# Fitting a helical minibinder to a Pyrobaculum DUF6036 protein

How does a binder grip a surface that offers so few large side chains? On this DUF6036 domain-containing protein from Pyrobaculum, the site includes a Gly-Gly-Ala loop and an alanine-rich helix, with greasy and charged groups nearby. A partner must cover nonpolar surface while satisfying exposed backbone.

All structures and outcomes here are computed, with each change judged from a modelled interface rather than by experiment.

Target: MSSCSPALSLLAELNREVESRQLGRVVIVGGFAVELYSGGAYRTGDIDFVLDTYKPEEARRVFEELAESRGWRRVSRTYEGPGALFLDLVGYEYIGRVKVLEICGGKVYVQSPEDAIVSSLNACVYWNSPGDCERAVAVLAAQQGHIDWGYLVALAERNGVLSKLNELKHVVEEALCGR

Starting binder, the first parent sequence: MSLTKRLFKTAKKAYNIVITNSGMYGHPKMQKIYKINSAAMEAFKSGNLSEAEKKEISDALDEADELLDEVEEEIRS

This is the structural model for those sequences.
């Protein structure tokens, strides 16, 4: 019955508001996308989102008014809500594919599994972040049979991480095939 | 089946439920399944699991599988 987190409830309403005003959409990215697609093998306490909009100041004002009316407090660029939940508005343009998550009587968009994998690979390879290699593995492993490999390979190639993707793909295949 | 393979089989099924059924990501049973999967993954990352620790993970994944069955039955009704 009461199955809707305050953070997701806010973002679902925000998405409704910005779409209805023809301002854009809400796209959740980063750790939450990894959590969703990995079936929980990875978990996060924060929700990063993009207000994908051609009117950043107007869309941000809608978000700020909504967050403040619901008792979320601004700390720098982060909003803190009831129960120590955190929302981070991290940008105003989303490039890539999305999935729809129907939640809280509404919907939000979420960075696609393929885009989330490549984002994690970028952190793994270019920022020497081993934890992000693990995030990519978790999504690959949990998304068996759901991945658009043509898109993923092309995206990884454009980002210079195709070699790493192939390495981790073999790791996942060996782990899941019981060799 | 290895415990790692069990984890990701459970994770794949949980994801399928939450993405294809409106509102299910927030469902208490689905959140519990996500928590079990996270705990299992954290245990694997620590490495060198004892037989007792492996049994604890196996029991937790059994519980997650039972919760999945319960959720699927709820969706059908």
């Amino acid at each position: 019955m009461s199955s809707c987190s305050p953070a997701l409830s806010l973002l679902a309403e925000l998405n409704r508001e910005v779409e209805s005003r023809q301002l854009g959409r809400v796209v959740i990215v980063g750790g939450f996308a990894v959590e969703l697609y990995s079936g929980g093998a990875y978990r996060t306490g924060d929700i990063d989102f993009v207000l994908d909009t051609y009117k950043p100041e107007e869309a941000r004002r809608v978000f700020e008014e909504l967050a403040e009316s619901r008792g979320w407090r601004r700390v720098s660029r982060t909003y803190e809500g009831p129960g120590a939940l955190f929302l981070d508005l991290v940008g105003y343009e989303y490039i890539g594919r999305v999935k729809v998550l129907e939640i809280c009587g509404g919907k939000v968009y979420v960075q696609s599994p393929e885009d989330a994998i490549v984002s994690s690979l970028n952190a793994c390879v270019y920022w020497n972040s081993p934890g992000d290699c693990e995030r990519a593995v978790a999504v690959l492993a949990a998304q068996q049979g759901h991945i658009d490999w043509g898109y993923l390979v092309a995206l990884a190639e454009r980002n210079g991480v195709l070699s790493k993707l192939n390495e981790l793909k073999h790791v996942v295949e060996e782990a899941l095939c019981g060799r | 089946m290895s415990l790692t393979k069990r984890l990701f089989k459970t994770a794949k099924k949980a994801y399928n439920i939450v993405i294809t059924n409106s509102g299910m990501y927030g469902h208490p049973k689905m959140q519990k399944i996500y928590k079990i999967n996270s705990a299992a993954m954290e245990a694997f990352k620590s490495g060198n699991l004892s037989e007792a620790e492996k049994k604890e993970i196996s029991d937790a994944l059994d519980e997650a599988d039972e919760l999945l069955d319960e959720v699927e039955e709820e969706i059908r009704s």

## The glycine loop and its surroundings

Binder Tyr34 lies against target Glu35, Gly39 and Gly40 and hydrogen-bonds to the Leu36 backbone, while binder Asn37 bonds to the Gly39 backbone. What does Y34R/N37T do?

Prediction: binding is greatly reduced, and no reliable complex emerges. A flat ring and an amide may suit this loop better than a flexible cation and a short hydroxyl.

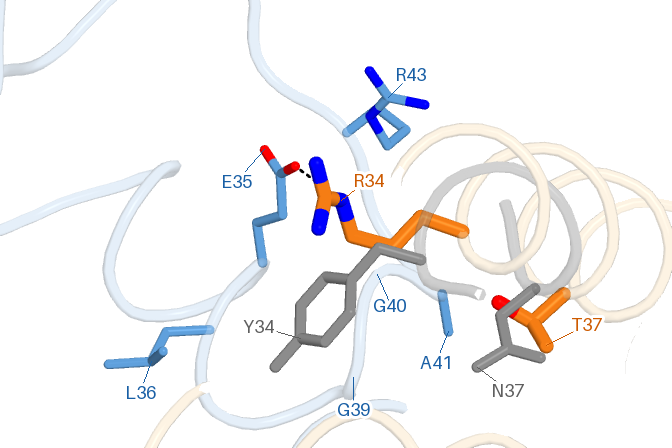
Y34R/N37T near target Glu35, Leu36, Gly39 and Gly40, with old side chains gray, new ones orange and target residues blue. These views use one predicted model apiece and draw its polar contacts as dashes; the text follows the consensus of the predictions, so the two can differ.

What if the same loop contacts become nonpolar, with Y34I/N37A?

Prediction: the calculation strongly disfavors this variant and cannot place it with confidence. Neither new side chain can hydrogen-bond, a plausible cost.

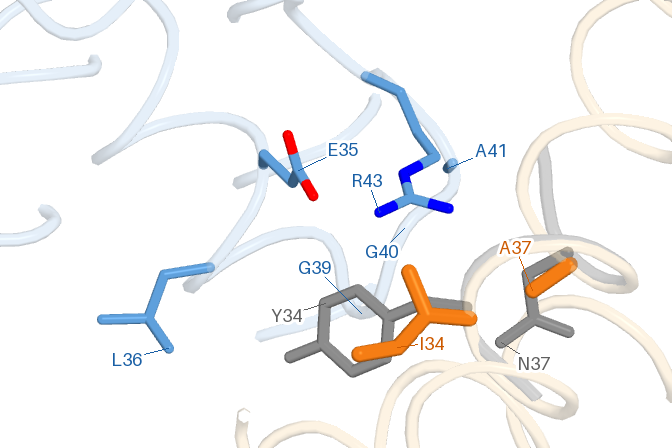
Y34I/N37A laid onto the earlier pose, near target Leu36, Gly39 and Gly40.

Binder Phe8 rests on target Ala41, Ala138, Ala141, Ala142 and Leu176. What follows from F8Y/N37Q, which adds a hydroxyl there and lengthens the amide facing Gly39?

Prediction: a far weaker binder is expected, with no dependable pose. The hydroxyl may lack a partner, or glutamine may overreach.

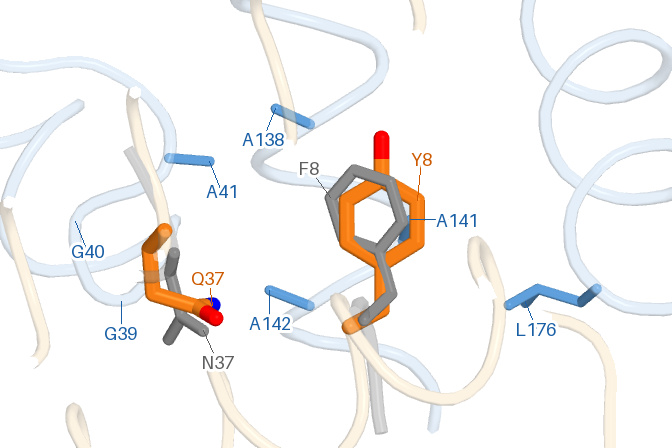
F8Y/N37Q with target Gly39, Ala138, Ala141, Ala142 and Leu176.

## The hydrophobic flanks

Binder Tyr25 touches target Leu8, Phe32 and Leu36 and hydrogen-bonds to Glu35; binder Met41 touches target Ala41. How does Y25L/M41F fare?

Prediction: binding is improved, and this becomes the parent sequence. Leu25 keeps only Phe32, but Phe41 covers Ala41, Glu134 and Ala138, and binder Val18 now meets target Leu36. Broader coverage by the new ring may outweigh the lost contacts, though neither replacement is isolated.

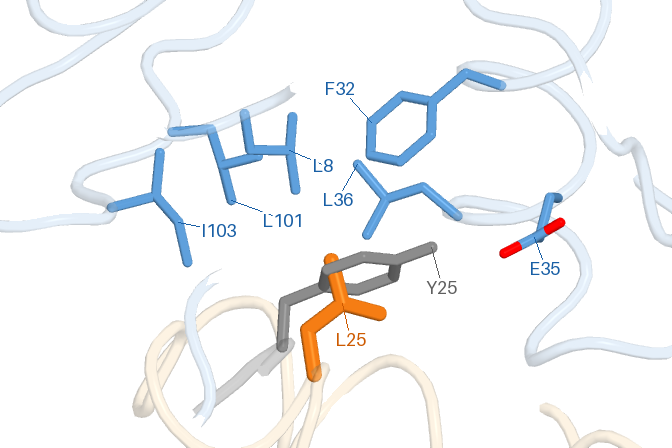
Y25L beside target Leu8, Phe32, Glu35 and Leu36.

Binder Tyr15 sits against target Leu36, Tyr37 and Gln143, and binder Lys35 grazes target Arg43. What about Y15H/K35M?

Prediction: the modelled interaction gets much weaker. His15 hydrogen-bonds to Gln143 and the Leu36 backbone, Met35 still only grazes Arg43, and binder Val18 loses Leu36. New hydrogen bonds may not repay a smaller, more polar ring.

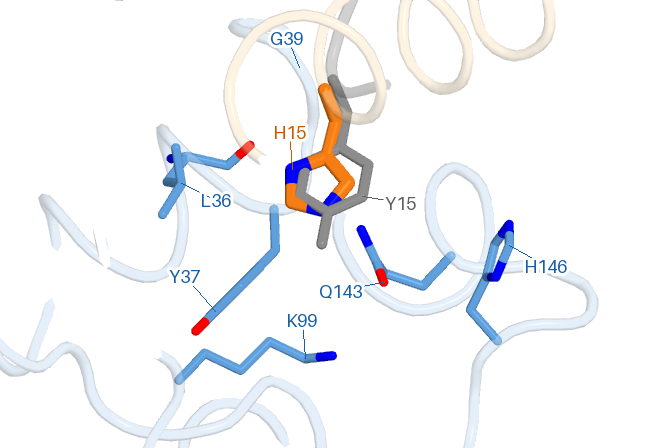
Y15H with target Leu36, Tyr37 and Gln143.

Binder Asn37 still bonds to the target's Gly39 backbone, and Phe41 spans target Ala41, Glu134 and Ala138. Where does N37L/F41M lead?

Prediction: the pair greatly destabilizes the modelled complex, leaving its geometry uncertain. Methionine served in the starting design, so suspicion falls mainly on losing the amide.

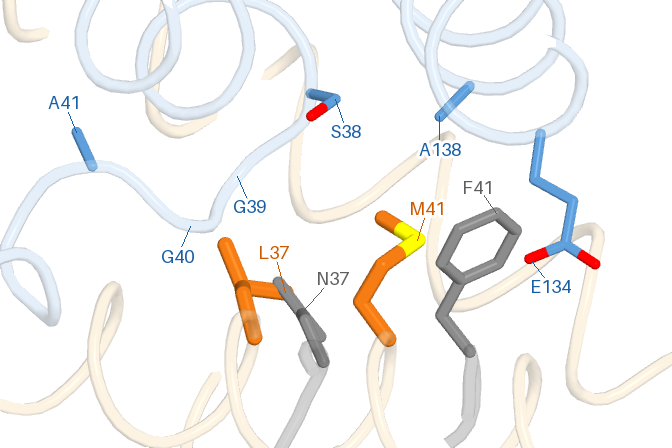
N37L/F41M near target Gly39, Ala41, Glu134 and Ala138.

## The alanine patch

Binder Phe8 covers the target's alanines and Leu176, while binder Ser38 touches target Arg43 and makes a backbone hydrogen bond with Gly40. Can both become leucine, in F8L/S38L?

Prediction: binding is sharply reduced, with no trustworthy arrangement. Leucine may cover too little at position 8 and crowd the loop at 38.

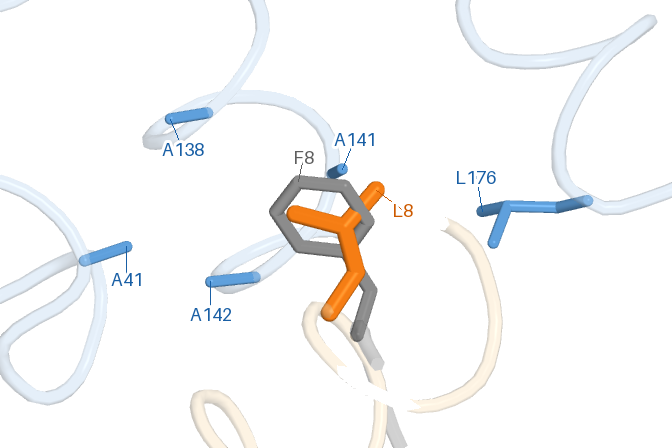
F8L facing target Ala41, Ala138, Ala141, Ala142 and Leu176.

Binder Ser2 only brushes target Ala175 and Gly178. What happens when it changes alongside Phe8, in S2Q/F8L?

Prediction: this variant is heavily disfavored by the calculation and finds no convincing pose. Since Ser2 is peripheral, losing the ring is the likelier cause.

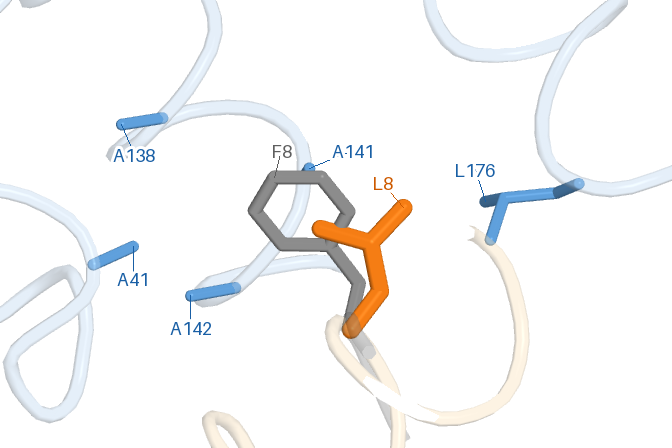
F8L with target Ala138, Ala141, Ala142 and Leu176.

## The strand edge and polar rim

Binder Ser22 hydrogen-bonds to the backbone of target Glu102, and binder Lys35 sits at the fringe of target Arg43. What is the effect of S22G/K35D?

Prediction: the modelled interaction gets stronger, and both replacements enter the parent sequence. Asp35 forms a salt bridge with Arg43, while binder Gly22 and Ile19 bond backbone to backbone with Glu102. Charge pairing and a closer approach to the strand could both contribute.

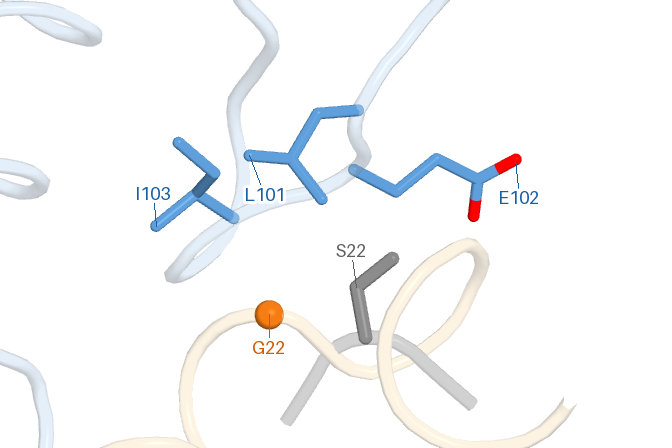
S22G beside target Leu101, Glu102 and Ile103.

Binder Lys12 touches target His146 and bonds to the Gln144 backbone; binder Gly23 skims target Ser3, Cys4, Ile103 and Cys104. What does K12E/G23D bring?

Prediction: a stronger binder is expected, and both replacements are carried forward. Glu12 hydrogen-bonds to His146, and Asp23 bonds to target Ser2 and the Cys104 backbone. These links apparently outweigh binder Ile19 losing its strand contacts.

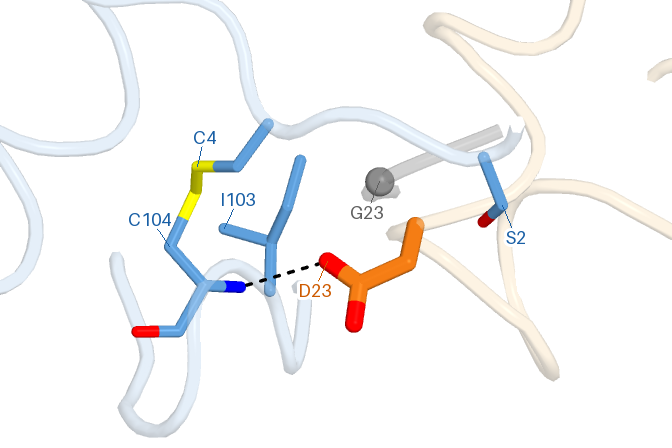
G23D among target Ser2, Cys4, Ile103 and Cys104.

Binder Glu12 now leans on and bonds to target His146, and Phe41 covers target Ala41, Val137 and Ala138. What if both shrink, in E12D/F41L?

Prediction: binding is essentially unchanged, so the parent sequence stays. Asp12 keeps the hydrogen bond, and Leu41 touches Ala41 and Tyr42. Position 41 apparently does not require a ring.

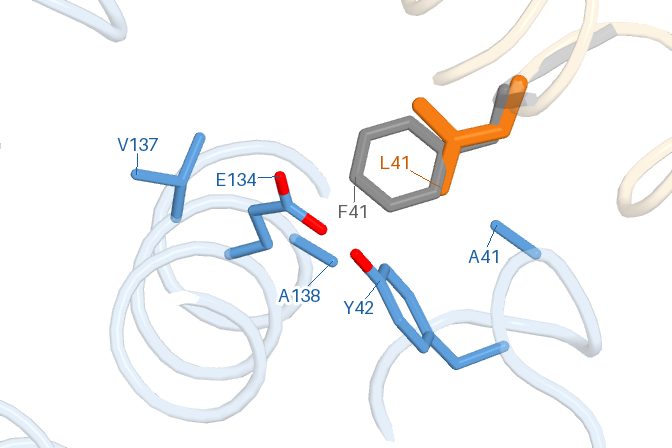
F41L with target Ala41, Tyr42, Val137 and Ala138.

Binder Ser2 lies loosely by target Ala175, Leu176 and Gly178, while binder Asp23 links to target Ser2 and Cys104. How does S2H/D23L compare?

Prediction: the modelled interaction gets weaker. His2 bonds to the Ala175 backbone and Leu23's backbone bonds to target Ser3, but both Asp23 links vanish, which may explain the decline.

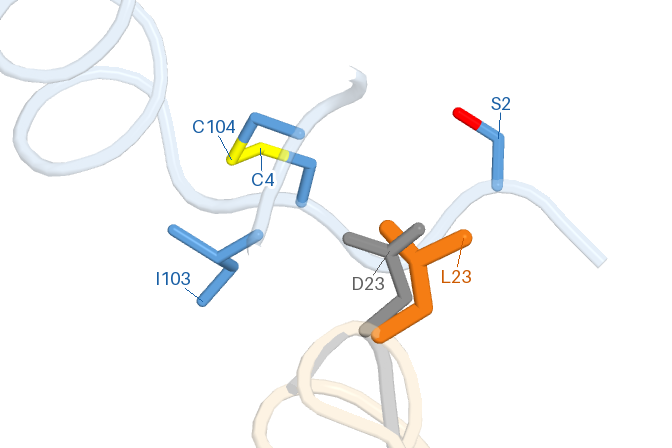
D23L near target Ser2, Cys4, Ile103 and Cys104.

## Around target Leu36 and Arg43

Binder Val18 contacts target Leu36, and binder Ser38 contacts target Arg43. Is there room for V18W/S38I?

Prediction: binding is greatly reduced, and no reliable pose is found. Either larger side chain could hold the surfaces apart.

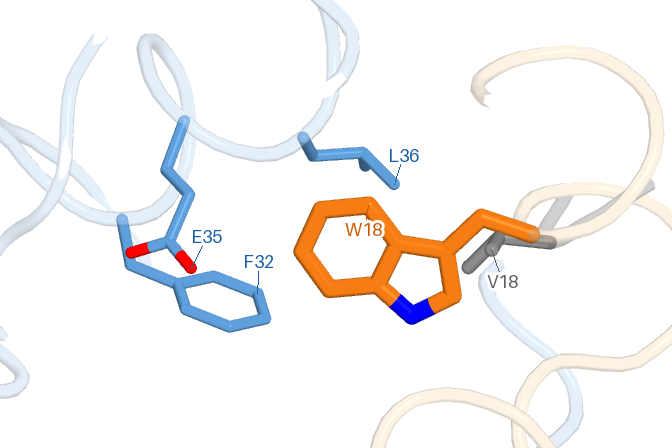
V18W beside target Phe32, Glu35 and Leu36.

Binder Phe8 covers target Ala138, Ala141, Ala142 and Leu176, with binder Ser38 still against Arg43. What if the ring moves, in effect, through F8L/S38Y?

Prediction: a much weaker binder is expected. Leu8 retains only Ala141 and Leu176, and binder Ala11 leaves target Gly39. Tyr38 reaches target Tyr42 and Arg43, and the binder's N-terminal end meets target Arg179, but these gains seem not to compensate.

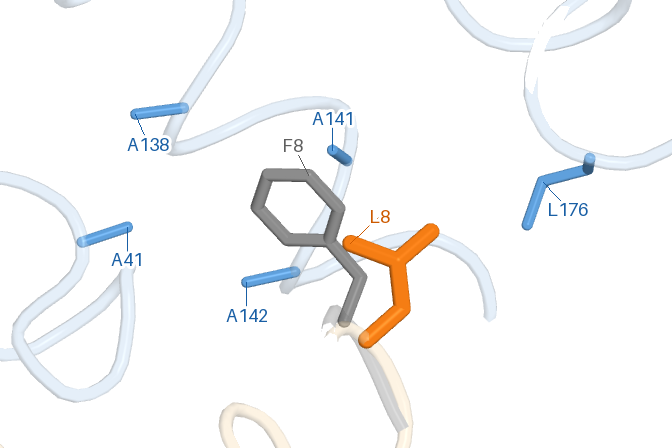
F8L against target Ala138, Ala141, Ala142 and Leu176.

Binder Tyr15 rests on target Leu36, Tyr37 and Gln143, and binder Asp23 bonds to target Ser2 and Cys104. What comes of Y15M/D23L?

Prediction: the calculation strongly disfavors the pair and yields no credible arrangement. D23L cost less in its other pairing, suggesting that losing tyrosine adds to the damage.

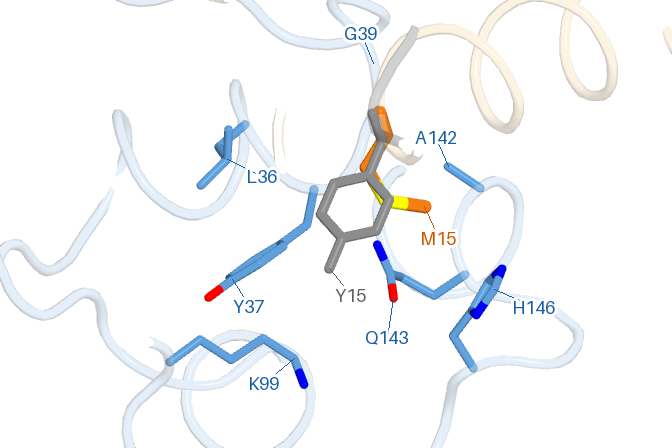
Y15M with target Leu36, Tyr37 and Gln143.

## What this surface wants

The best design carries K12E/S22G/G23D/Y25L/K35D/M41F. Its modelled interface is confident, and its predicted binding is far better than the start's.

Final binder: MSLTKRLFKTAEKAYNIVITNGDMLGHPKMQKIYDINSAAFEAFKSGNLSEAEKKEISDALDEADELLDEVEEEIRS

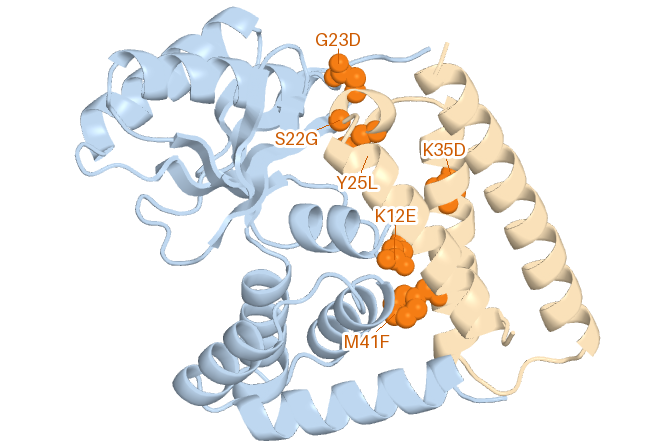
The final complex, target pale blue and binder pale orange, with side chains that differ from the start as orange spheres.

Because replacements came in pairs, individual roles remain inferences. The predictions favor keeping the binder's aromatic anchors: Phe8 on the target's alanine patch, Tyr15 by Leu36 and Tyr37, and Tyr34 over the glycine loop, with Asn37 bonding to the Gly39 backbone. They favor hydrophobic side chains at binder positions 25 and 41, glycine at 22, and acids at 12, 23 and 35, facing target His146, Cys104 and Arg43 respectively.

They argue against shrinking the anchors, adding a hydroxyl to Phe8, replacing Asn37, making position 23 greasy, or adding bulk at Val18 and Ser38.